# Fitting a minibinder to a tyrosine-rich face of a PLD domain

How can a small helical protein cover a surface that is both greasy and polar? The target, a PLD phosphodiesterase domain-containing protein from candidate-phyla bacteria, offers exposed tyrosines and aliphatic side chains, bordered by acids and a strand edge. A binder must bury the hydrocarbon without leaving polar groups stranded.

Target sequence: MFSKSTLYDQDTFYRAFMRDLLHSKDEVIIESPFITEKRMRTLLPIFAKLRSRNVRIVINTRNPNEHDGDYYYQALNAIYELQALGVTVLYTAGHHRKLAILDRKVVYEGSLNILSFNDSCEIMRKIASEKAAKQLCAFIAIDRYARSK

Starting binder, 73 residues: MDPRQQPLASEVRAAMRRIERYFRRHPEDGDGNPAGLAALTPRQERRRLRRAKRAGPEVAAAFRHRVRRAHER

Backbone model:
């Protein structure tokens, strides 16, 4: 038995993702190697709203010092703002995964950076499955910081 | 547990404090006067960038970002 899934591209993913984010009730896990100012202008207000409702947010990304030039500052500032909202920010050396797990029920995975701006040709798959979400959480070993019990 | 997953709180906070201290001491380099940043000659920009670099790589990155933002206006 396998779950049905939906495909998005760079033009359709972000609207769908933001809609699902706003409906999240318990927990948001995001992995994205880059975090840029332009993308965060739209996502930070949504994260602030989620945090005001005590939705747990965990973001795993690259250490800012792995970036060059302008990406270095953008990542530092974005992470500072996220931490001020009570978002847990982790880094993984050599991070390159692009995924999100919403309420341990919905998975997004693919090629599209979630927290950065880009205009490249990309693909993102949404899977509405608790089984897939549990499997992915175990695979990325995120439970230390993403689950209270 | 993935040993490469580490919290970023202290490093980021320290870097941002150094950035904030620099722009407090040198408000002419900051976001409060984008017209002034956009008007810098290449020689003036290089001189201010050298000063920012002495304060730290994160400060230099912040200065470059602010100059770029000023030119986008």
């Amino acid at each position: 038995m396998f779950s049905k899934s939906t495909l998005y591209d760079q033009d359709t993913f972000y609207r769908a993702f933001m809609r699902d984010l706003l409906h999240s009730k318990d927990e948001v896990i995001i992995e994205s190697p880059f975090i840029t100012e332009k993308r965060m202008r739209t996502l930070l207000p949504i994260f602030a709203k989620l945090r005001s409702r005590n939705v747990r947010i965990v973001i795993n990304t690259r250490n800012p010092n792995e970036h060059d030039g302008d990406y270095y500052y953008q990542a530092l500032n974005a992470i500072y703002e996220l931490q001020a909202l009570g978002v847990t920010v982790l880094y993984t050396a050599g991070h390159h995964r692009k995924l999100a797990i919403l309420d341990r029920k919905v998975v997004y995975e693919g090629s599209l950076n979630i927290l950065s701006f880009n205009d490249s040709c990309e693909i993102m798959r949404k899977i509405a499955s608790e089984k897939a979400a549990k499997q992915l959480c175990a695979f990325i070993a995120i439970d230390r910081y993403a689950r209270s019990k | 547990m993935d040993p490469r997953q580490q919290p970023l709180a202290s490093e980021v906070r320290a870097a941002m404090r150094r950035i904030e201290r620099y722009f407090r001491r040198h408000p002419e380099d900051g976001d409060g006067n984008p017209a002034g940043l956009a008007a810098l000659t290449p020689r003036q920009e290089r001189r201010r960038l050298r000063r920012a670099k002495r304060a730290g790589p994160e400060v230099a990155a912040a200065f470059r970002h602010r100059v770029r933002r000023a030119h986008e206006r």

Structures and binding outcomes here are all predictions, untested by experiment. Each trial mutates the incumbent, the best binder so far. Target residues are marked as such, and all others belong to the binder.

## Helix 1 and helix 4

What does Arg4Ser/Arg69Tyr do to the starting design? Computed binding stays about level. In helix 1, Arg4 hydrogen-bonds to the backbone of target Ala93; in helix 4, Arg69 forms a salt bridge with target Glu37. Neither replacement finds a lasting partner, and the binder sits differently. Losing the bridge may be offset by removing a positive charge near target Arg41. The starting design stays.

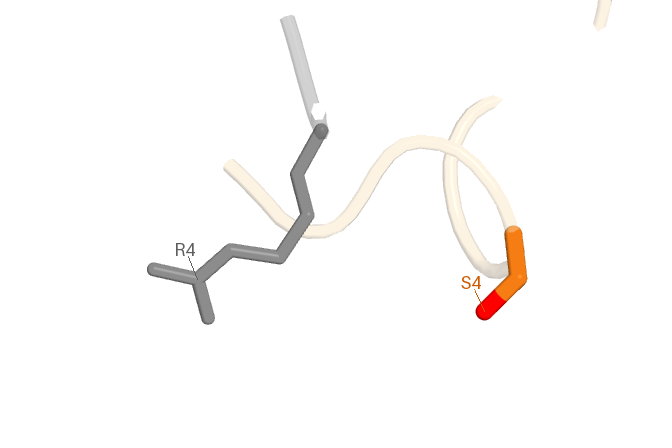
Arg4Ser, with the old binder laid onto the new pose and no target residue near enough to draw; close-ups show old side chains gray, new ones orange and target residues blue. Here and below, any dashes link polar atoms that lie close in one sampled model; the text goes by what most predictions agree on, which may be fewer bonds.

How does Gln6Phe/Ala62Tyr fare? Computed binding goes down. Gln6 lies against target Tyr91 and pairs with its backbone, while Ala62 rests on target Tyr73. The variant cannot be placed reliably, so crowding by either new ring is only a guess.

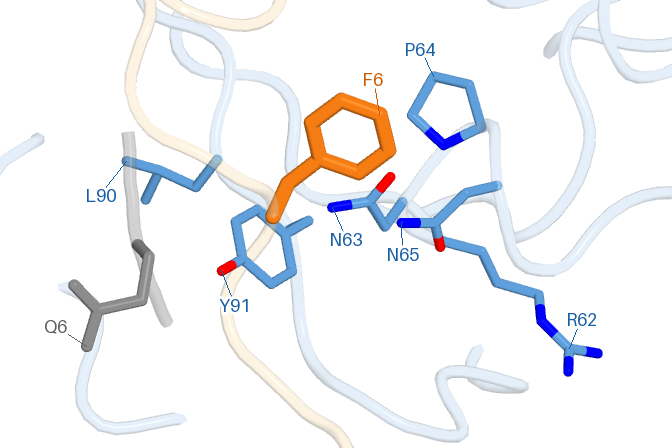
Gln6Phe near target Pro64, Leu90 and Tyr91, with the variant laid onto the earlier pose.

What about Ile19Val/Ala61Arg? Again computed binding falls. Ile19 meets target Tyr73, and Ala61 sits against target Tyr72 and Tyr73. No dependable pose emerges. A long, charged arginine may not fit where a methyl group did, though the two mutations are not separated here.

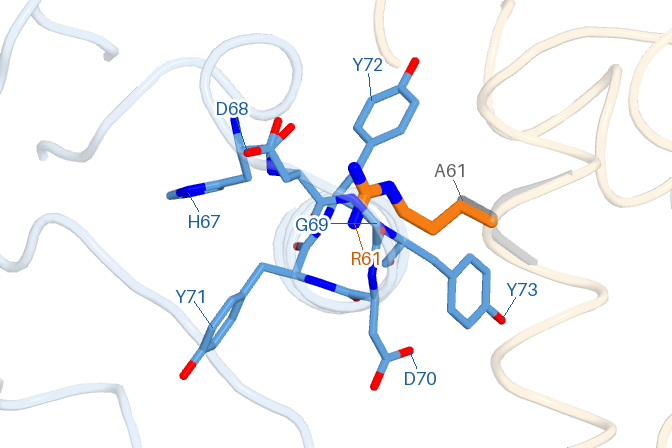
Ala61Arg near target Asp70, Tyr72 and Tyr73, with the variant laid onto the earlier pose.

## From the target's strands to its acidic patch

What follows from Pro7Ala/Ala9Asp, early in helix 1? Computed binding goes up, and this becomes the incumbent. Ala7 gives up the proline's contact with target Tyr145. Where Ala9 only grazed target Gln83, Asp9 hydrogen-bonds to both Gln83 and Tyr91, whose amide and hydroxyl suit a carboxylate. The pose shifts, and Gln5 gains a hydrogen bond to the target's Tyr91 backbone. The new bonds are a plausible cause, but removing proline may also help the helix settle.

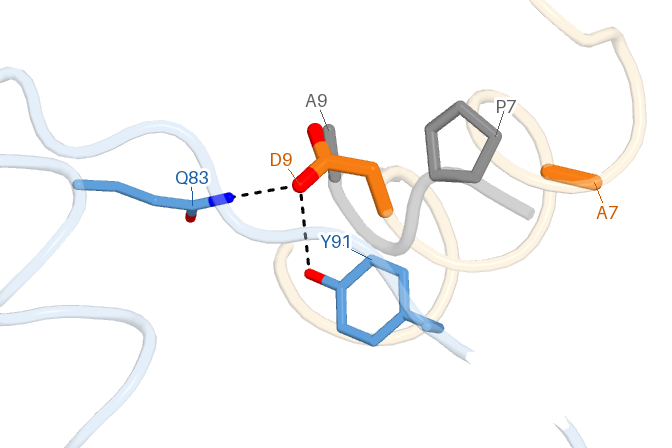
Pro7Ala/Ala9Asp with target Gln83 and Tyr91, the old binder laid onto the new pose.

Does Arg4Val/Arg68Lys make a difference? Computed binding hardly moves, so the incumbent stays. In the shifted pose, position 4 has no lasting target contact as either residue. Lys68 keeps the arginine's salt bridge to target Asp70 while losing its packing there, suggesting that either positive side chain can serve.

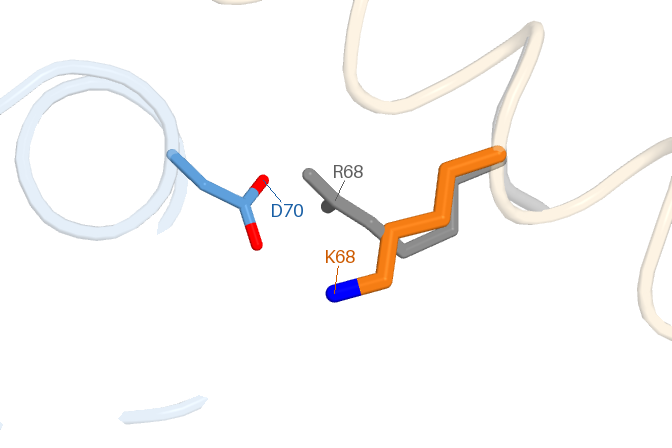
Arg68Lys beside target Asp70.

What happens with Met16Ile/Ala61Val? Computed binding drops sharply. Met16 spreads across target Leu76, Asn77 and Tyr80, while Ala61 skims the target around Gly69 and Tyr72. Both replacements branch close to the backbone, which could cost reach at 16 or cause crowding at 61. Without a trustworthy pose, neither idea can be checked.

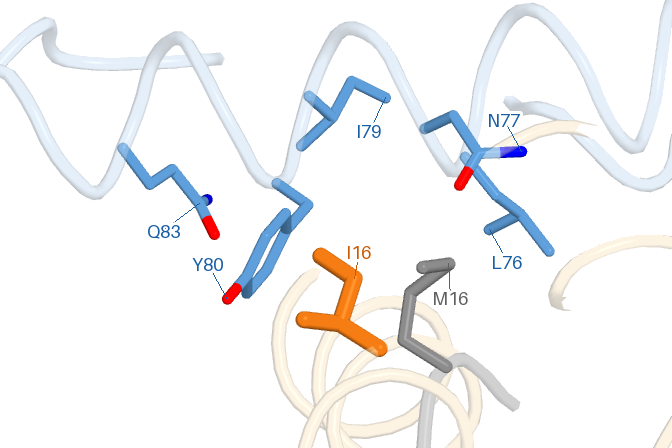
Met16Ile near target Leu76, Asn77 and Tyr80.

And Leu8Val/His65Phe? The result is a large fall in computed binding. Val8 keeps the leucine's contact with target Tyr91 but not with Asn63, and nearby Gln5 loses its hold on the strand. Phe65 still lies against target Asp70, Tyr73 and Gln74, but cannot make the histidine's hydrogen bonds to target Glu37 and Asp70. A nonpolar ring beside these acids probably costs something, though both ends of the interface suffer.

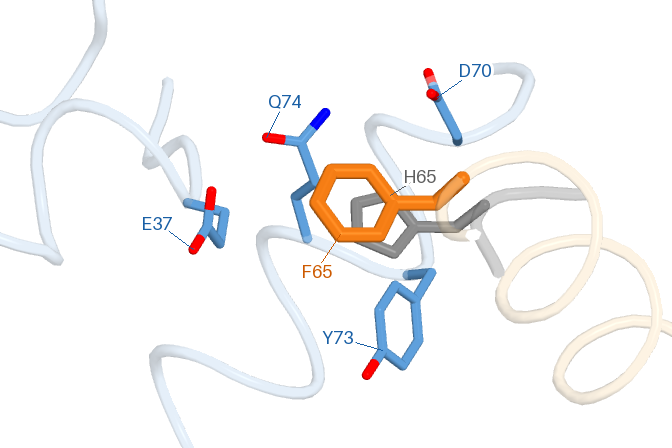
His65Phe among target Glu37, Asp70, Tyr73 and Gln74.

Where does Gln5Met/Ile19Asn lead? Computed binding goes far down. Gln5 lies along target Leu90 and Tyr91 and bonds to the latter's backbone, and Ile19 touches target Tyr73. The variant has no reliable placement. Methionine lacks the amide, and asparagine brings polarity to an aromatic contact, so either could be responsible.

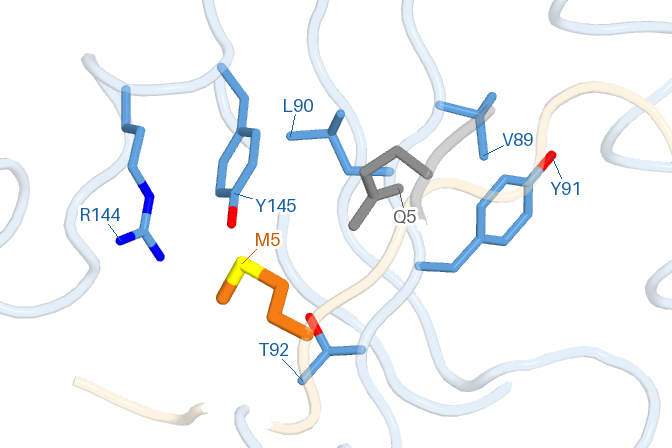
Gln5Met near target Leu90, Tyr91 and Tyr145, with the variant laid onto the earlier pose.

## Along the target's tyrosine-rich helix

What comes of the charge reversals Glu20Lys/Glu58Arg? They lower computed binding greatly. Lys20 touches target Tyr80 but lacks the hydrogen bond that Glu20 made. Arg58 rests on target Tyr72 much as Glu58 did, while Ala15 loses contact with target Leu76. Adding positive charge to an arginine-rich binder may also unsettle its helices.

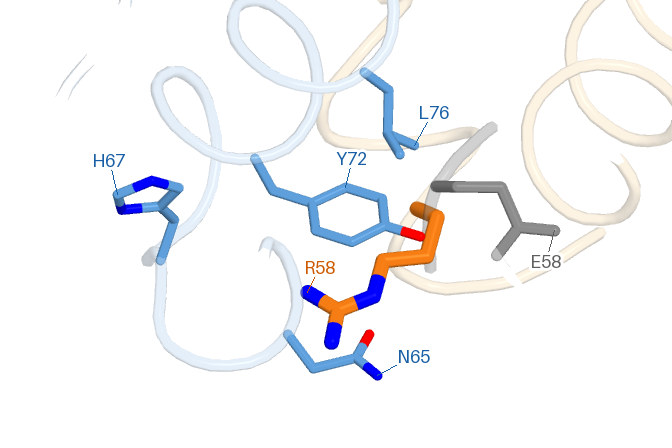
Glu58Arg near target Asn65, Tyr72 and Leu76.

How does Arg4Val/Ala15Lys compare? Computed binding rises, and both mutations are carried forward. Position 4 remains out of steady contact. Ala15 simply met target Leu76; Lys15 keeps that contact and adds hydrogen bonds to target Asn65 and Tyr72. Lysine seems suited to this border, with hydrocarbon for the leucine and an amine for the polar groups beyond. It is the likelier contributor, although it is not tested alone.

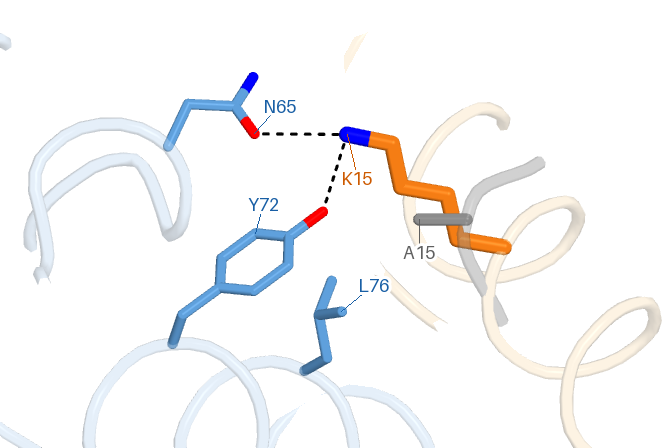
Ala15Lys with target Asn65, Tyr72 and Leu76.

What does Ile19Val do by itself? Computed binding goes up, making this the new incumbent. Ile19 pressed against target Tyr73, whereas the smaller valine only brushes it. No new contact explains the gain, though slight crowding may be relieved. In hindsight, this points to Ala61Arg as the trouble in the earlier pairing, albeit in a different background.

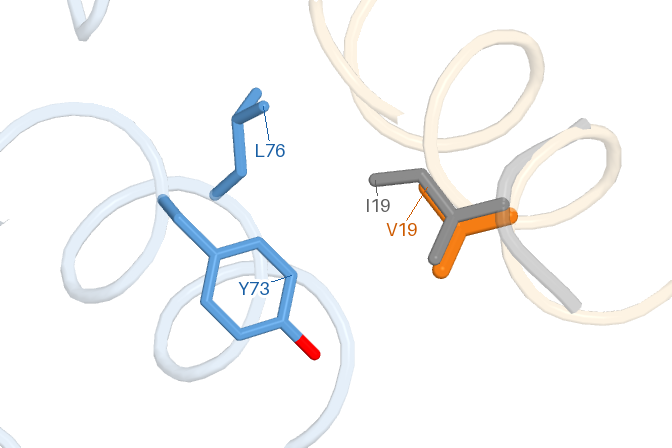
Ile19Val beside target Tyr73 and Leu76.

What is the effect of Asp9Ala/His65Arg? Computed binding falls steeply. Ala9 loses the aspartate's hydrogen bonds to target Gln83 and Tyr91. Arg65 replaces the histidine's hydrogen bonds with salt bridges to target Glu37 and Asp70, and keeps its packing. Those bridges look attractive, but either they fail to offset the loss at 9 or arginine is itself a poorer fit.

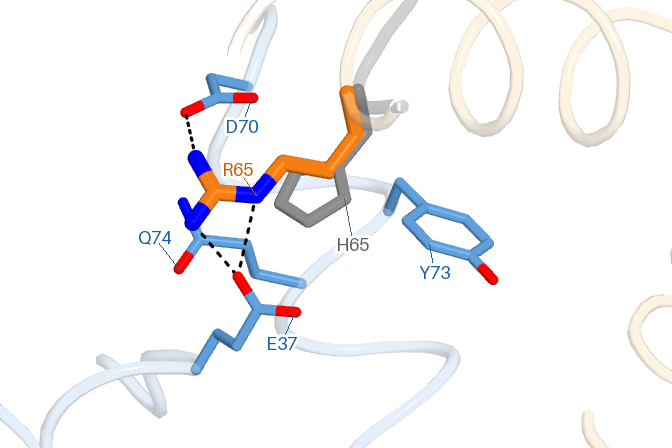
His65Arg among target Glu37, Asp70, Tyr73 and Gln74.

How about Met1Gly/Lys15Tyr? A large drop in computed binding follows. Met1, on the terminal loop, only skims target Thr88 and Leu90, whereas Lys15 bonds to target Asn65 and Tyr72. No credible pose is found. Exchanging the flexible amine for a bulky ring is the more likely cause.

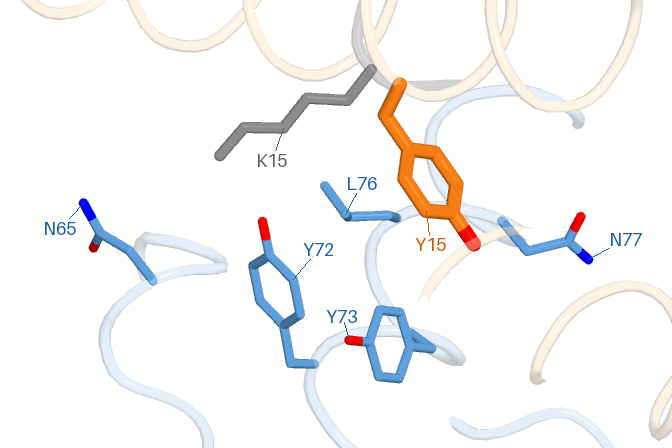
Lys15Tyr near target Asn65, Tyr72 and Leu76.

## The strand edge at target Tyr91

What does Gln5Asp/Asp9Ala bring? Computed binding goes down a long way. In the incumbent, Gln5 touches target Leu90, Tyr91 and Tyr145 and bonds to the Tyr91 backbone, while Asp9 bonds to target Gln83 and Tyr91. The variant's placement is uncertain, but a shorter, charged residue at 5 seems unlikely to replace either set of interactions.

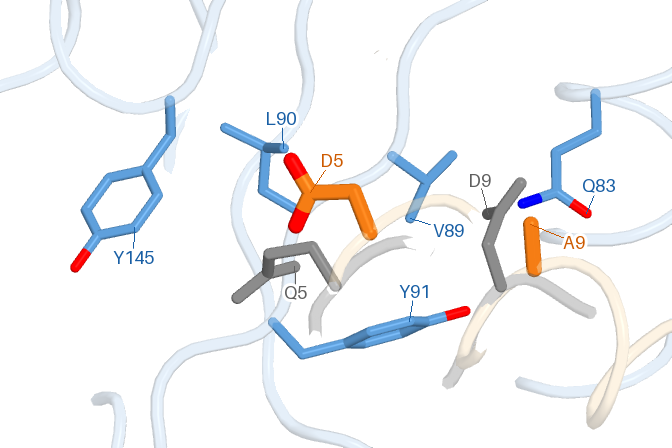
Gln5Asp/Asp9Ala near target Gln83, Leu90, Tyr91 and Tyr145.

Is Gln5Leu/Asp9Ala any different? Here too computed binding plunges. Leucine might suit target Leu90 and Tyr145, but neither new side chain can hydrogen-bond around target Tyr91, and the pose is again unresolved. Every variant carrying Asp9Ala falls heavily, which suggests that the aspartate matters and leaves the separate cost at position 5 unknown.

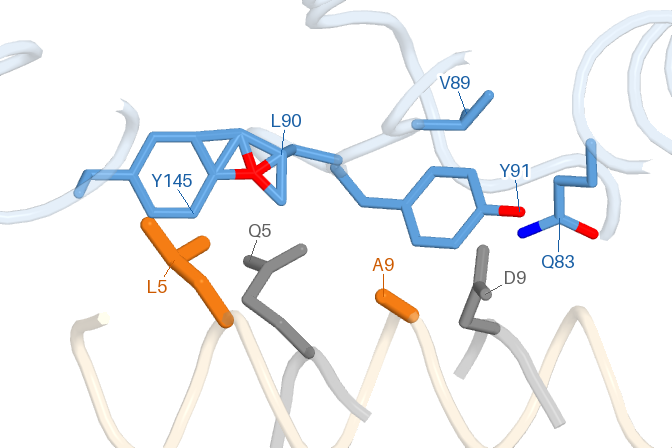
Gln5Leu/Asp9Ala near target Gln83, Leu90, Tyr91 and Tyr145.

## Helix 4 and the rim

What does the single mutation Ala61Ser do? It sends computed binding down. Ala61 rests on target Tyr72; serine keeps that contact, adds target Tyr73 and makes hydrogen bonds, including one to the target's Gly69 backbone. Farther off, Asp9 loses its packing against target Tyr91. The bonds may not repay the cost of burying a hydroxyl. Together with the arginine and valine variants, this suggests a snug spot best filled by a methyl group.

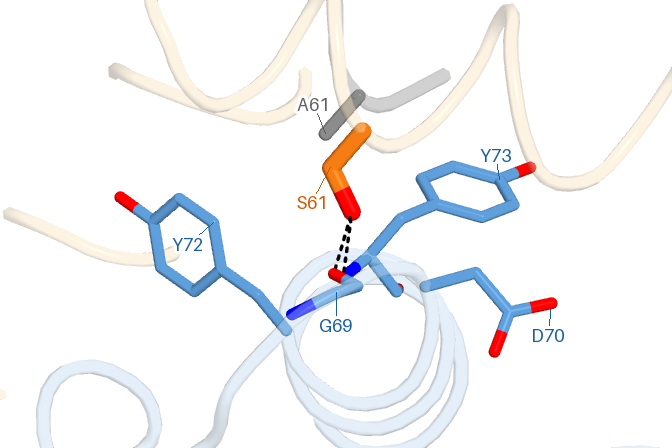
Ala61Ser near target Gly69, Asp70, Tyr72 and Tyr73.

How does Met1Leu/Glu20Gln turn out? Computed binding declines. Leu1 is as loosely engaged as methionine, and Gln20 retains the glutamate's packing and hydrogen bond with target Tyr80. However, Arg13 slips off that tyrosine, and Asp9 loses its backbone hydrogen bond with target Gln83. As with Glu20Lys, the negative charge is gone, so it may matter, though neither trial isolates it.

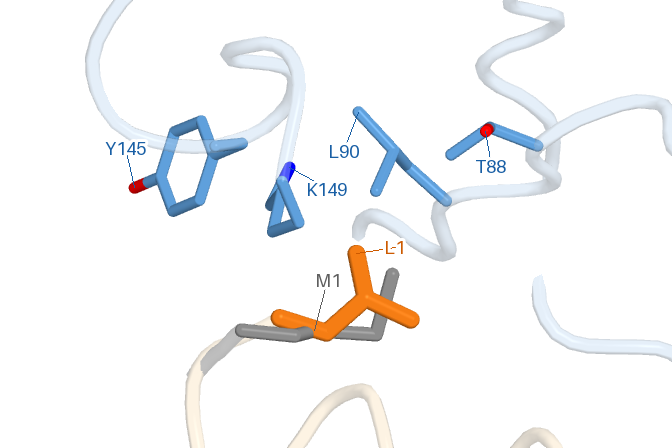
Met1Leu near target Thr88, Leu90 and Tyr145.

What about Glu58Met alone? Computed binding is much lower. Methionine keeps the glutamate's contact with target Tyr72 and adds target Tyr73, yet in helix 1, Val12 leaves target Leu76 and Asp9 loosens. Since Glu58Arg also accompanies a large fall, the acid may help position the helices, a role that its one visible contact does not reveal.

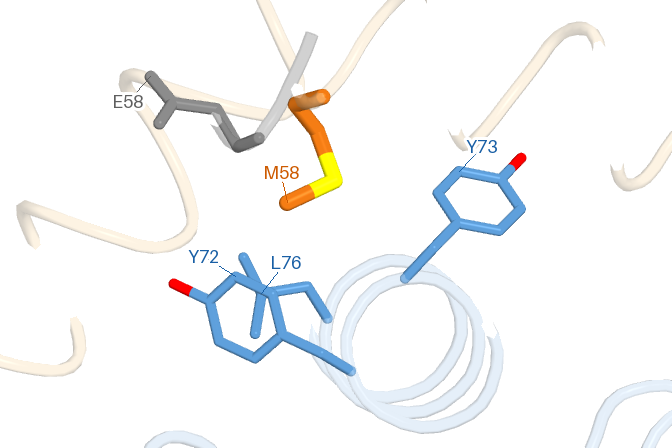
Glu58Met near target Tyr72, Tyr73 and Leu76.

What happens with Glu11His/Arg69Lys? Computed binding goes down markedly. His11 loses the glutamate's faint contact with target Asn65. Lys69, like arginine, bridges to target Glu37 and sits near target Arg41, while Asp9 loses packing against target Tyr91. These small changes do not explain so large a fall.

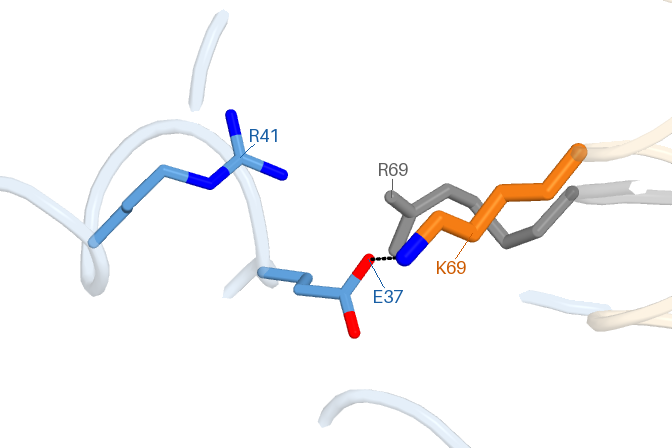
Arg69Lys beside target Glu37 and Arg41.

## The whole interface

The best design carries Arg4Val/Pro7Ala/Ala9Asp/Ala15Lys/Ile19Val. Its computed binding is far above that of the start, and its interface is predicted with confidence.

Final binder: MDPVQQALDSEVRAKMRRVERYFRRHPEDGDGNPAGLAALTPRQERRRLRRAKRAGPEVAAAFRHRVRRAHER

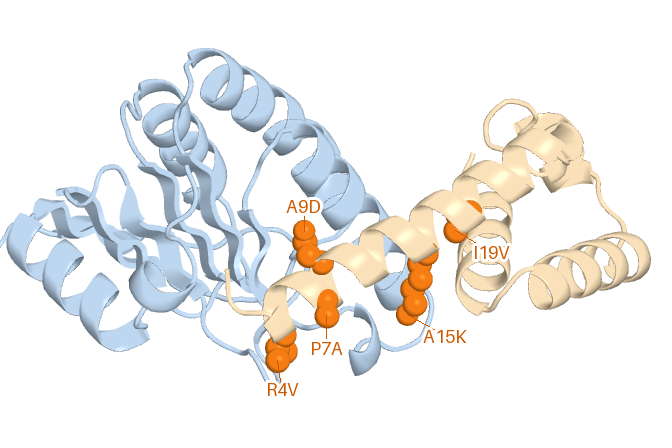
The final complex, with the target pale blue, the binder pale orange and side chains that differ from the start as orange spheres.

What does this target want from a binder? The predictions favor a hydrophobic stripe on helix 1, with Leu8, Val12 and Met16 covering target Tyr91, Ile79, Leu76 and Tyr80, and a modest valine at 19. Around it they favor polar side chains with specific partners: Gln5 for the target's strand backbone, Asp9 for target Gln83 and Tyr91, Lys15 for target Asn65 and Tyr72, and Glu20 for target Tyr80. On helix 4 they favor Glu58 and small alanines at 61 and 62 against target Tyr72 and Tyr73, with His65 and a positive residue at 68 facing the target's acids. Position 4 appears tolerant.

The predictions discourage bulk or a hydroxyl at 61, removing the acids at 9, 20 or 58, and aromatic replacements at 15 or 65, though much of this evidence comes from paired mutations. Extra contacts alone are a poor guide: both Ser61 and Met58 add them while computed binding goes down.